The target is ferredoxin:thioredoxin reductase from the Asgard group.

Target sequence: MKEKTAEDVSKYVKQVADKRGWILHPNDDGTLDMLVDGLKDYYNRVGYFNCPCRDSYEDMKFDRDIMCPCDYAQPDIDEFGRCYCALFLDPDFDFKVEIEMIPERRPEEKW

Starting nanobody, numbered sequentially along its chain: EVQLVESGGGVVQPGGSLRLSCVASRITEDSLLIAWYRQTPGNQRDWLATILNEDLINYADSVKGRFTVSRDNAKNTVYLQMNSLRPEDTALYYCRDTQNFYWGQGTLVTVSS

A model of the two together, with the target as the first chain:
């Protein structure tokens, strides 16, 4: 079996964050672990990492823009300090400031 | 303005059950990641459970088997079902949107003979 473990996926998302200059969601309430589990379960079922907070077509041709890290992560982090799922954050993210809900940046025709 | 509103708290005897609700009101329509916490006087808030969807729910060891989280998307509501309640479950219970980092105001649960 060529399945990925939660440890494999945790290592992957840490590598993405380090390469992009991002930080990961705080794990004081298990949110990071849950997002990692979602990425892992989807990968082991379908064969690629998909955004855990978005619906999937289960076809890479139609999901390419929302494969994690998605095409919208950098612009959302630049503008709002976090990606849609809050898996990735700006390193200067201020948890004390009331944050606007992030509008979906993905074009409506792809939803 | 985004608000989370907890409800369903009250007084219940040991061994009893209670269901708490967390509703995103006014502005928030898509609060996907919701966590439950509780706090006793003089202590930090203790994490209890976090839900993304029916297949992704994490529980603290202290409440596994007694507490169940569920979601009703039609009502934009997350529930905390508490069974086999004990006096040590007496606390102020909060929900938190852990995606957008908002806290609710809390609802008081008292378990007393």
């Amino acid at each position: 079996m060529k399945e990925k473990t939660a440890e494999d996926v945790s290592k992957y998302v840490k590598q993405v964050a380090d390469k992009r200059g991002w930080i990961l969601h705080p794990n004081d309430d298990g949110t990071l672990d849950m997002l990692v589990d979602g990425l892992k379960d989807y990968y082991n079922r379908v064969g690629y990492f998909n955004c855990p907070c978005r619906d999937s077509y289960e076809d890479m041709k139609f999901d390419r823009d929302i494969m994690c890290p998605c095409d919208y992560a950098q612009p959302d982090i630049d503008e709002f300090g976090r990606c849609y799922c809050a898996l990735f954050l700006d390193p200067d993210f201020d948890f004390k400031v009331e944050i606007e809900m992030i509008p979906e940046r993905r074009p409506e025709e792809k939803w | 303005e985004v608000q989370l509103v907890e409800s369903g708290g009250g007084v219940v005897q040991p061994g009893g059950s209670l269901r708490l609700s967390c509703v995103a009101s006014r502005i928030t329509e898509d609060s996907l990641l919701i966590a439950w916490y509780r706090q006793t006087p003089g202590n930090q808030r203790d994490w209890l459970a976090t839900i993304l969807n029916e297949d992704l729910i994490n529980y603290a060891d202290s409440v596994k088997g007694r507490f169940t989280v569920s979601r009703d998307n039609a009502k934009n509501t997350v529930y905390l079902q508490m069974n086999s309640l004990r006096p040590e479950d007496t606390a102020l219970y909060y929900c938190r949107d852990t995606q957008n980092f908002y806290w609710g105001q809390g609802t008081l649960v008292t378990v007393s003979s």

All structures and binding effects here are computed, not measured, and may be mistaken.

Q: Binder L52 in CDR2 rests on target M34, while T98 in CDR3 hydrogen-bonds to target H25, D29 and T31. What does L52N+T98S do?

A: It ranks worse than the start and is dropped. The model finds no reliable pose, so contacts cannot explain why.

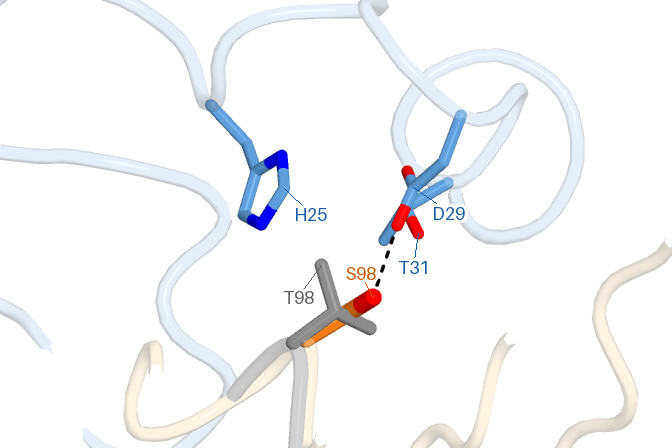
T98S beside target H25, D29 and T31, with the old side chain gray, the new one orange and target residues blue. The close-ups each come from a single predicted structure, whose polar contacts are dashed; only those that persist from model to model count as bonds in the text.

Q: What about E54K+Q99L? Binder E54 in CDR2 has no stable partner, and Q99 in CDR3 hydrogen-bonds to target R82 and Y84.

A: It greatly underperforms the start in silico, with no dependable pose. Losing the glutamine's side-chain bond may contribute.

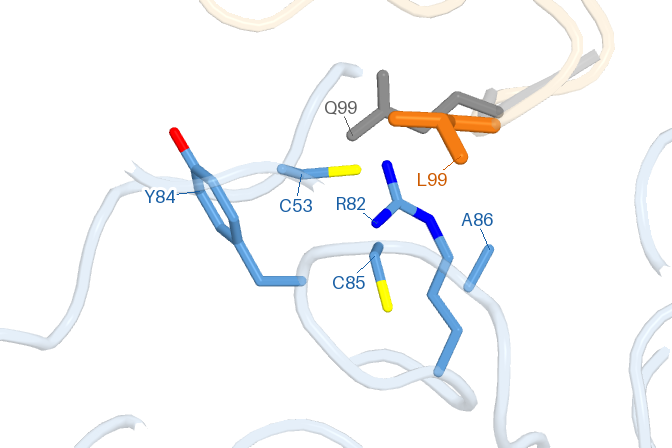
Q99L near target R82, Y84 and A86.

Q: In CDR1, binder S31 grazes target M101, and L33 grazes target T31, M34 and C85. Binder L56 lies against target M34, D37 and G38. How does S31Y+L33F+L56F+T98S fare?

A: It is predicted to weaken binding relative to the start. Its placement is uncertain, though three new rings might crowd the interface.

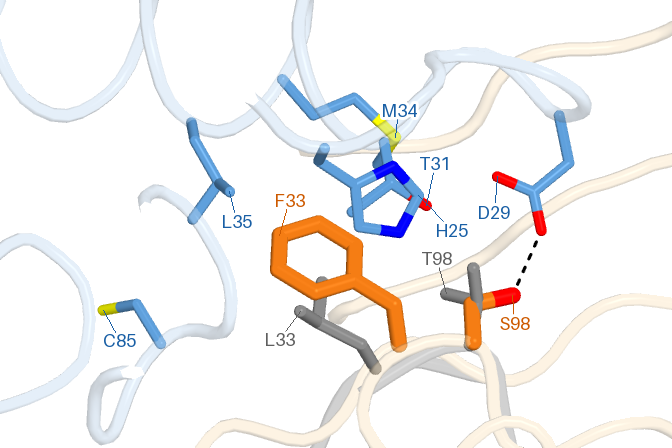
T98S and L33F near target H25, D29, T31 and M34.

Q: Binder D30 touches target M101, N58 brushes target G30, D33 and M34, and F101 sits against target H25, F93 and F95. What happens with D30L+N58A+Q99L+F101N?

A: It is predicted to be neutral, so the start stays. Binder L30 lacks a partner, A58 meets target G30, L99 meets target R82, and N101 hydrogen-bonds to the target backbone at F95 and K96. These gains may offset losses such as binder R96's salt bridge to target D29.

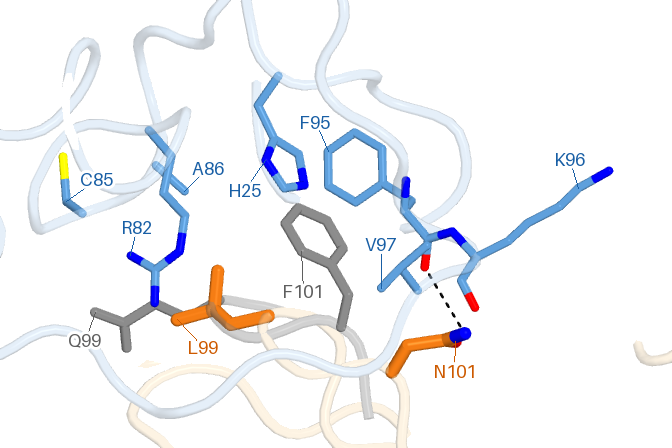
F101N and Q99L near target R82, F95 and K96.

Q: Binder T50 hydrogen-bonds to target D29's backbone, N100 bonds to target R82, and Y102 leans on target E98. What does T50L+N100R+F101K+Y102A bring?

A: By the model, it is much less likely to bind than the start. No pose is trustworthy, but removing a bonding hydroxyl and two aromatic rings is plausibly costly.

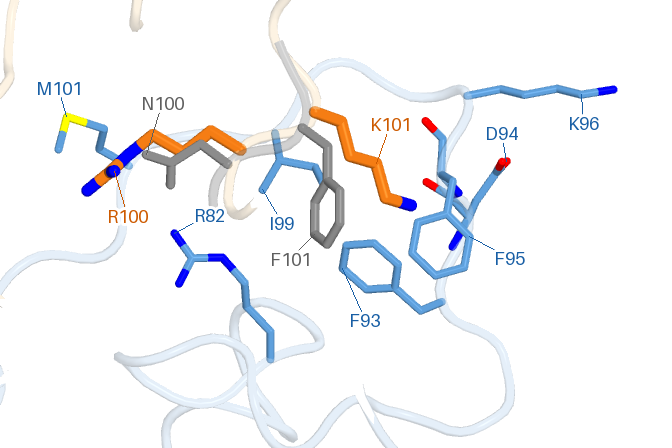
F101K and N100R, laid onto the earlier pose, near target R82, F93 and F95.

Q: How does S31P+Q99L do, altering a light touch on target M101 and the bonds to target R82 and Y84?

A: It ranks far below the start, without a settled pose. Proline may distort CDR1, although its effect is not isolated.

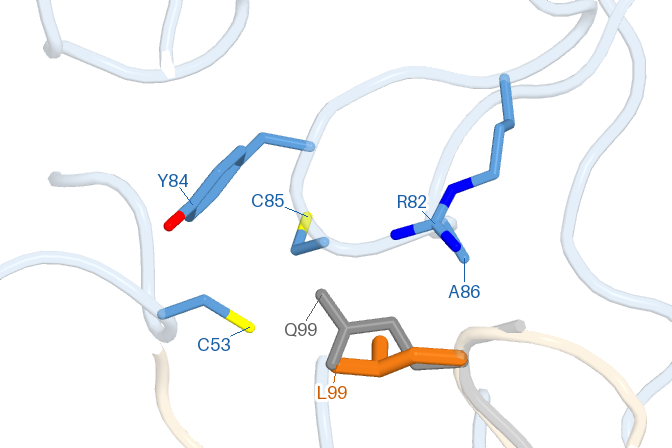
Q99L beside target R82, Y84 and C85.

Q: Binder T28 and I57 only skim target M101 and M34, respectively, while binder T98 and F101 both reach target H25. What about T28S+I57M+T98D+F101Y?

A: It is predicted to be strongly deleterious, and the start remains. The pose is unresolved, but the new aspartate might repel target D29.

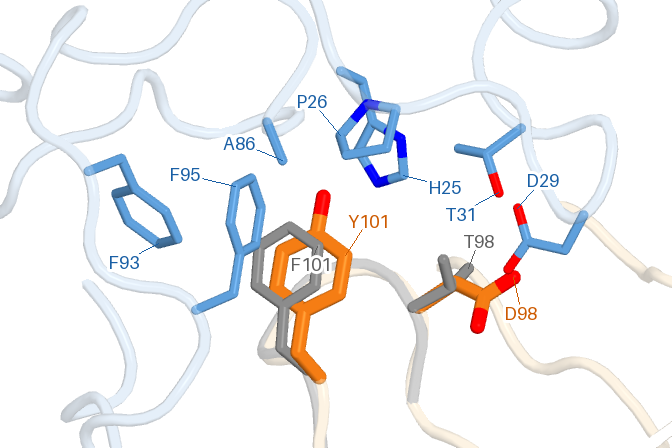
F101Y and T98D, laid onto the earlier pose, near target H25, D29 and F95.

Q: L52N+E54K+Q99L+F101N recombines familiar replacements, at positions touching target M34, nothing steadily, R82 and Y84, and the F95 patch, respectively. What follows?

A: It far outperforms the start in silico and becomes the best design so far. The pose shifts. Binder N52 keeps target M34 and hydrogen-bonds to the P52 backbone, while binder K54 forms a salt bridge with target D55. Binder N53 now bonds to target C53's backbone, L99 contacts target R82 and A86, and N101 just grazes target F95.

Each replacement has already appeared in a design that brings no gain, so they probably depend on one another and on the new pose.

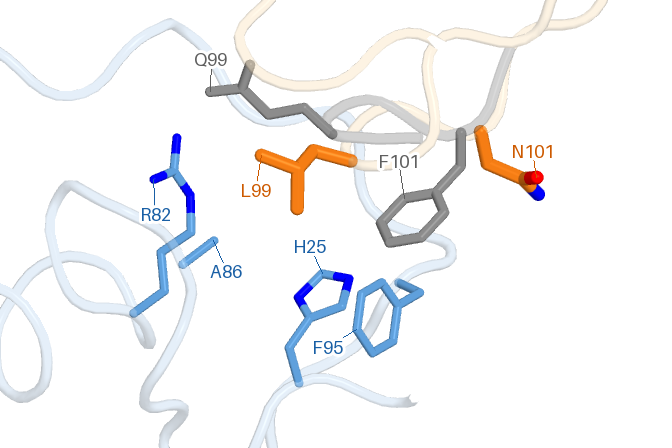
Q99L and F101N near target R82, A86 and F95, with the old binder laid onto the new pose.

Q: Binder L32 now lightly touches target C53, R82 and Y84 through A86, and binder L33 rests on target T31. What does adding L32F+L33F do?

A: It ranks worse and is discarded. Binder F33 reaches target T31, M34, L35 and C53, but F32 finds no stable partner and Y102 loses a bond to target E98. The bulk may displace CDR3.

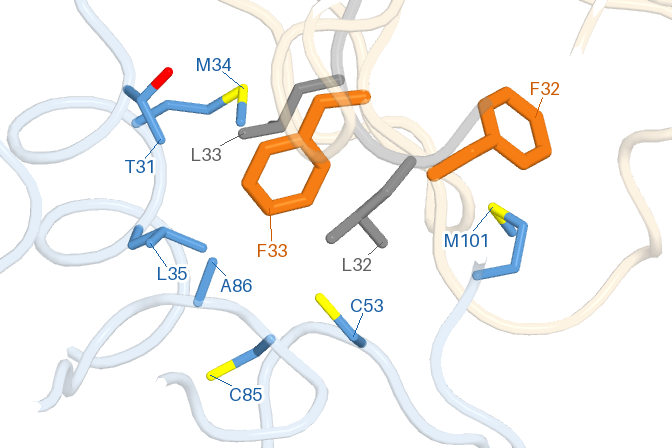
L33F and L32F near target T31, M34, L35 and C53.

Q: Binder I57 skims target M34, and N100 hydrogen-bonds to the backbone of target I99. How about I57T+N100S?

A: The pair is predicted to be beneficial, and both carry forward. Binder T57 still skims target M34, S100 brushes target E98 and I99, and N58 settles against target G30. These contacts do not clearly explain the gain.

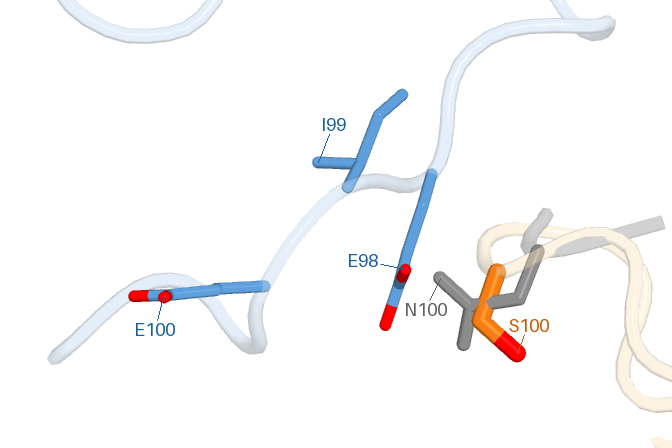
N100S beside target E98, I99 and E100.

Q: Binder L33 contacts target T31, and T98 hydrogen-bonds to target D29. What comes of L33I+T98S?

A: It is predicted to strengthen binding, giving a new best design so far. Binder I33 spans target T31 and M34, S98 bonds to target H25, and S31 bonds to target R82. Framework residues V2 and L4 meet target I99. Isoleucine's branching may fit better here, but the two replacements share the credit.

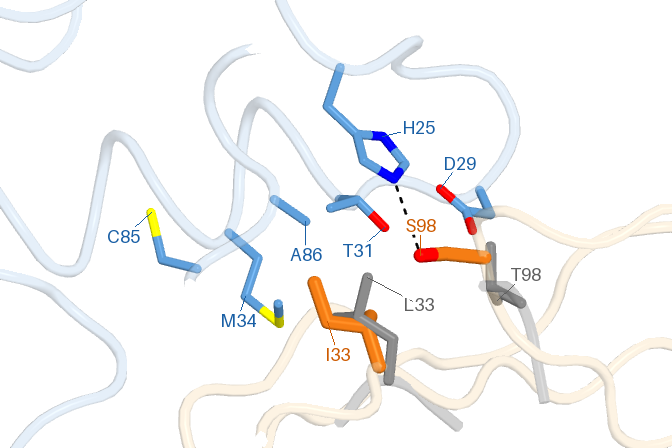
L33I and T98S near target H25, T31 and M34.

Q: Binder T50 bonds to target D29, and S100 now bonds to the target backbone at K96 and V97. What if these change along with the pair just added, as I33D+T50S+S98L+S100R?

A: The design ranks far worse and is set aside, with no reliable pose. Placing a charge against target M34 and removing serine hydroxyls are possible causes.

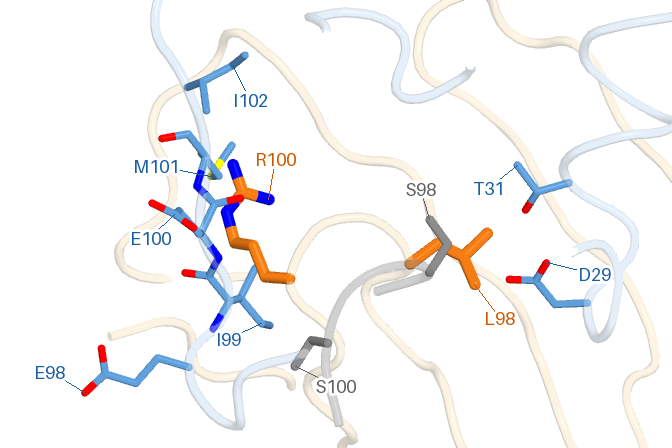
S100R and S98L, laid onto the earlier pose, near target D29, T31 and E98.

Q: Binder S31 hydrogen-bonds to target R82 and Y84, and N53 to target C53's backbone. What does S31G+N53K do?

A: It ranks about the same and is not kept. Binder G31 loses contact, while K53 touches target C53 and bonds to target Y84, perhaps compensating.

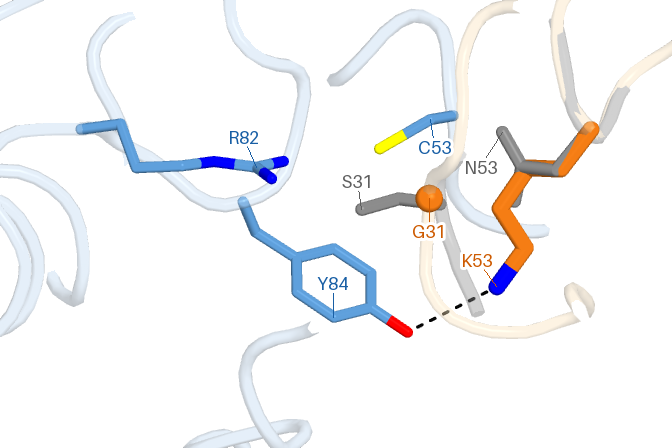
S31G and N53K near target C53, R82 and Y84.

Q: And L32K+N53Q, where binder L32 lies against target M101 and N53 bonds to target C53?

A: It underperforms the best design so far in silico. Binder K32 has no steady partner, and Q53 touches target C53 without the bond. Binder I27 and D30 also leave target M101, losses that seem to outweigh new bonds from S98 to target D29 and T31.

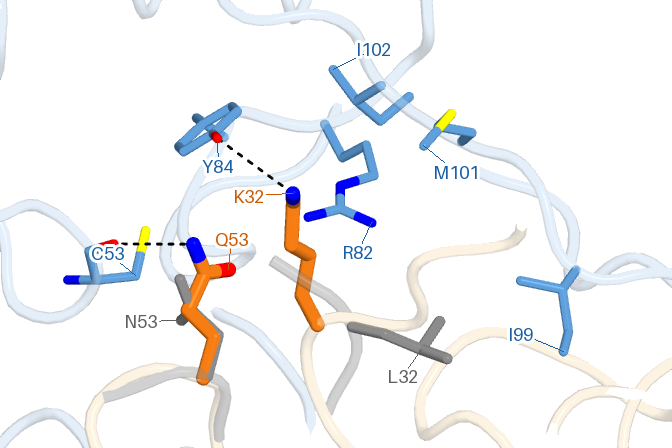
N53Q and L32K near target C53, Y84 and M101.

Q: Binder N53 and S98 hydrogen-bond to target C53 and H25, respectively. How does N53D+S98L fare?

A: Binding is predicted to weaken sharply, so neither stays. The pose is uncertain, but leucine cannot replace serine's side-chain bond, and aspartate may be unwelcome near target D55.

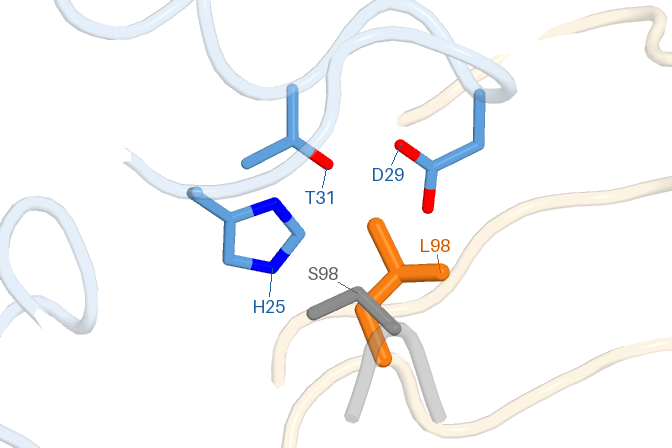
S98L, laid onto the earlier pose, near target H25, D29 and T31.

Q: Binder T50 and N58 bond to the target backbone at D29 and G30, and K54 pairs with target D55. Binder L99 nestles among target H25, R82, L89, F93 and F95. What about T50Y+K54D+N58S+L99H?

A: The model makes it far less likely to bind than the best design so far and cannot place it reliably. Charge reversal beside target D55 and a polar ring in a largely hydrophobic pocket are both suspects.

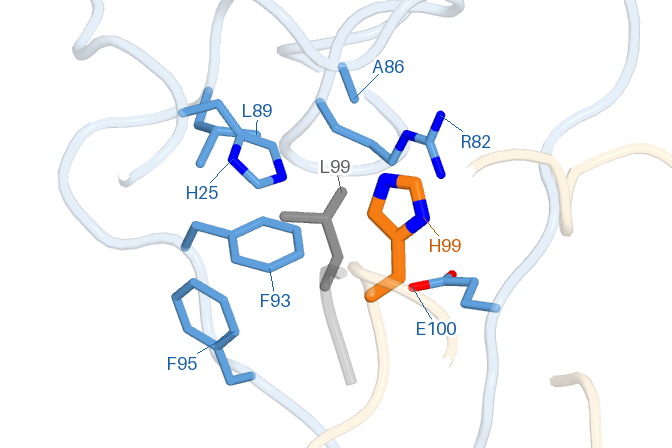
L99H, laid onto the earlier pose, among target H25, L89, F93 and F95.

Q: Binder T57 grazes target M34, and Y102 rests on target V97. What does T57G+Y102R do?

A: It ranks far worse and is dropped. Binder R102 and R96 gain salt bridges to target E98 and D29, but binder V2, L4 and I27 lose their hold on target I99 and M101. Exposed charge pairs may not repay lost hydrophobic packing, and glycine may loosen CDR2.

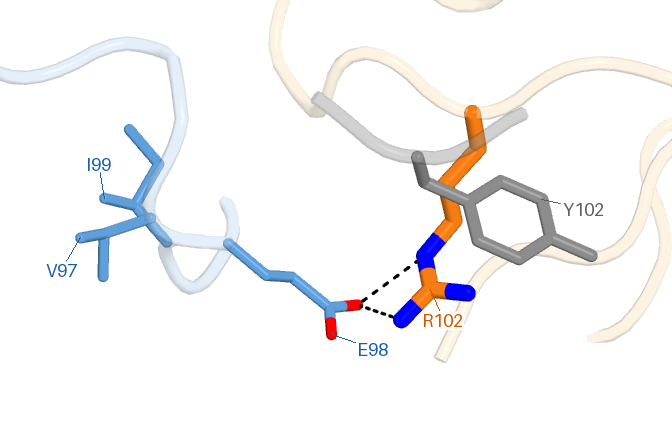
Y102R beside target V97, E98 and I99.

Q: What of L99Y+Y102Q, replacing the binder's pocket leucine and its contact with target V97?

A: It is predicted to be deleterious and is not retained. Binder Y99 touches target R82 and I99 instead of filling the pocket, suggesting it is too large, and Q102 merely brushes target E98.

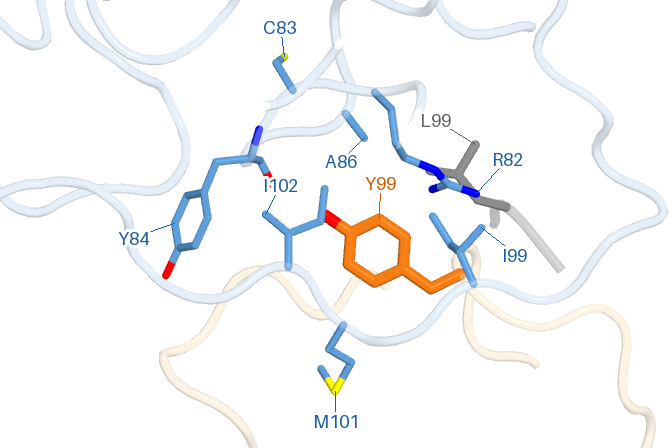
L99Y near target R82, A86 and I99.

Q: Binder D30 lies against target M101, and S98 bonds to target H25. How does D30I+S98Q compare?

A: It greatly underperforms the best design so far in silico. Binder I30 has no stable contact, and Q98 bonds to target D29 instead. Packing by binder V2, L4 and I27 is lost, perhaps because the longer glutamine shifts the binder.

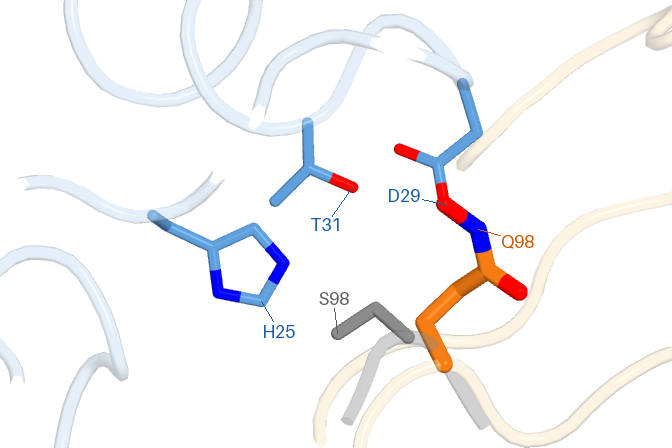
S98Q near target H25, D29 and T31.

The overall best design carries L33I+L52N+E54K+I57T+T98S+Q99L+N100S+F101N. It ranks far better than the start, with a confidently predicted interface.

Its sequence: EVQLVESGGGVVQPGGSLRLSCVASRITEDSLIIAWYRQTPGNQRDWLATINNKDLTNYADSVKGRFTVSRDNAKNTVYLQMNSLRPEDTALYYCRDSLSNYWGQGTLVTVSS

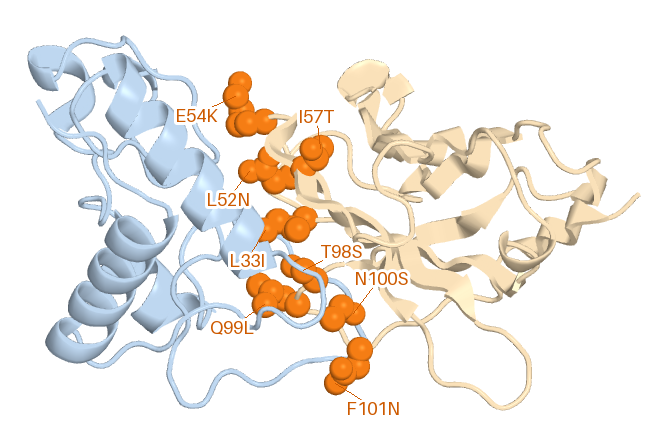
The whole final complex, with the target pale blue, the binder pale orange and side chains that differ from the start as orange spheres.

The predictions favor a CDR2 with asparagines at 52 and 53 to hydrogen-bond to the target backbone at P52 and C53, and a lysine at 54 facing target D55. Binder W47 and T50 hold target D29's backbone, while aliphatic I33 and L56 cover target M34. In CDR3, they favor a small hydroxyl at 98 for target H25, leucine at 99 for the pocket lined by target L89, F93 and F95, and compact polar residues at 100 and 101 for the target backbone from F95 to V97.

Designs tend to rank worse with large or acidic residues at binder 98, polar rings at 99, acids at 53 or 54, or lost hydrophobic packing on target I99 and M101. All of these preferences come from combined replacements, so they are best applied together.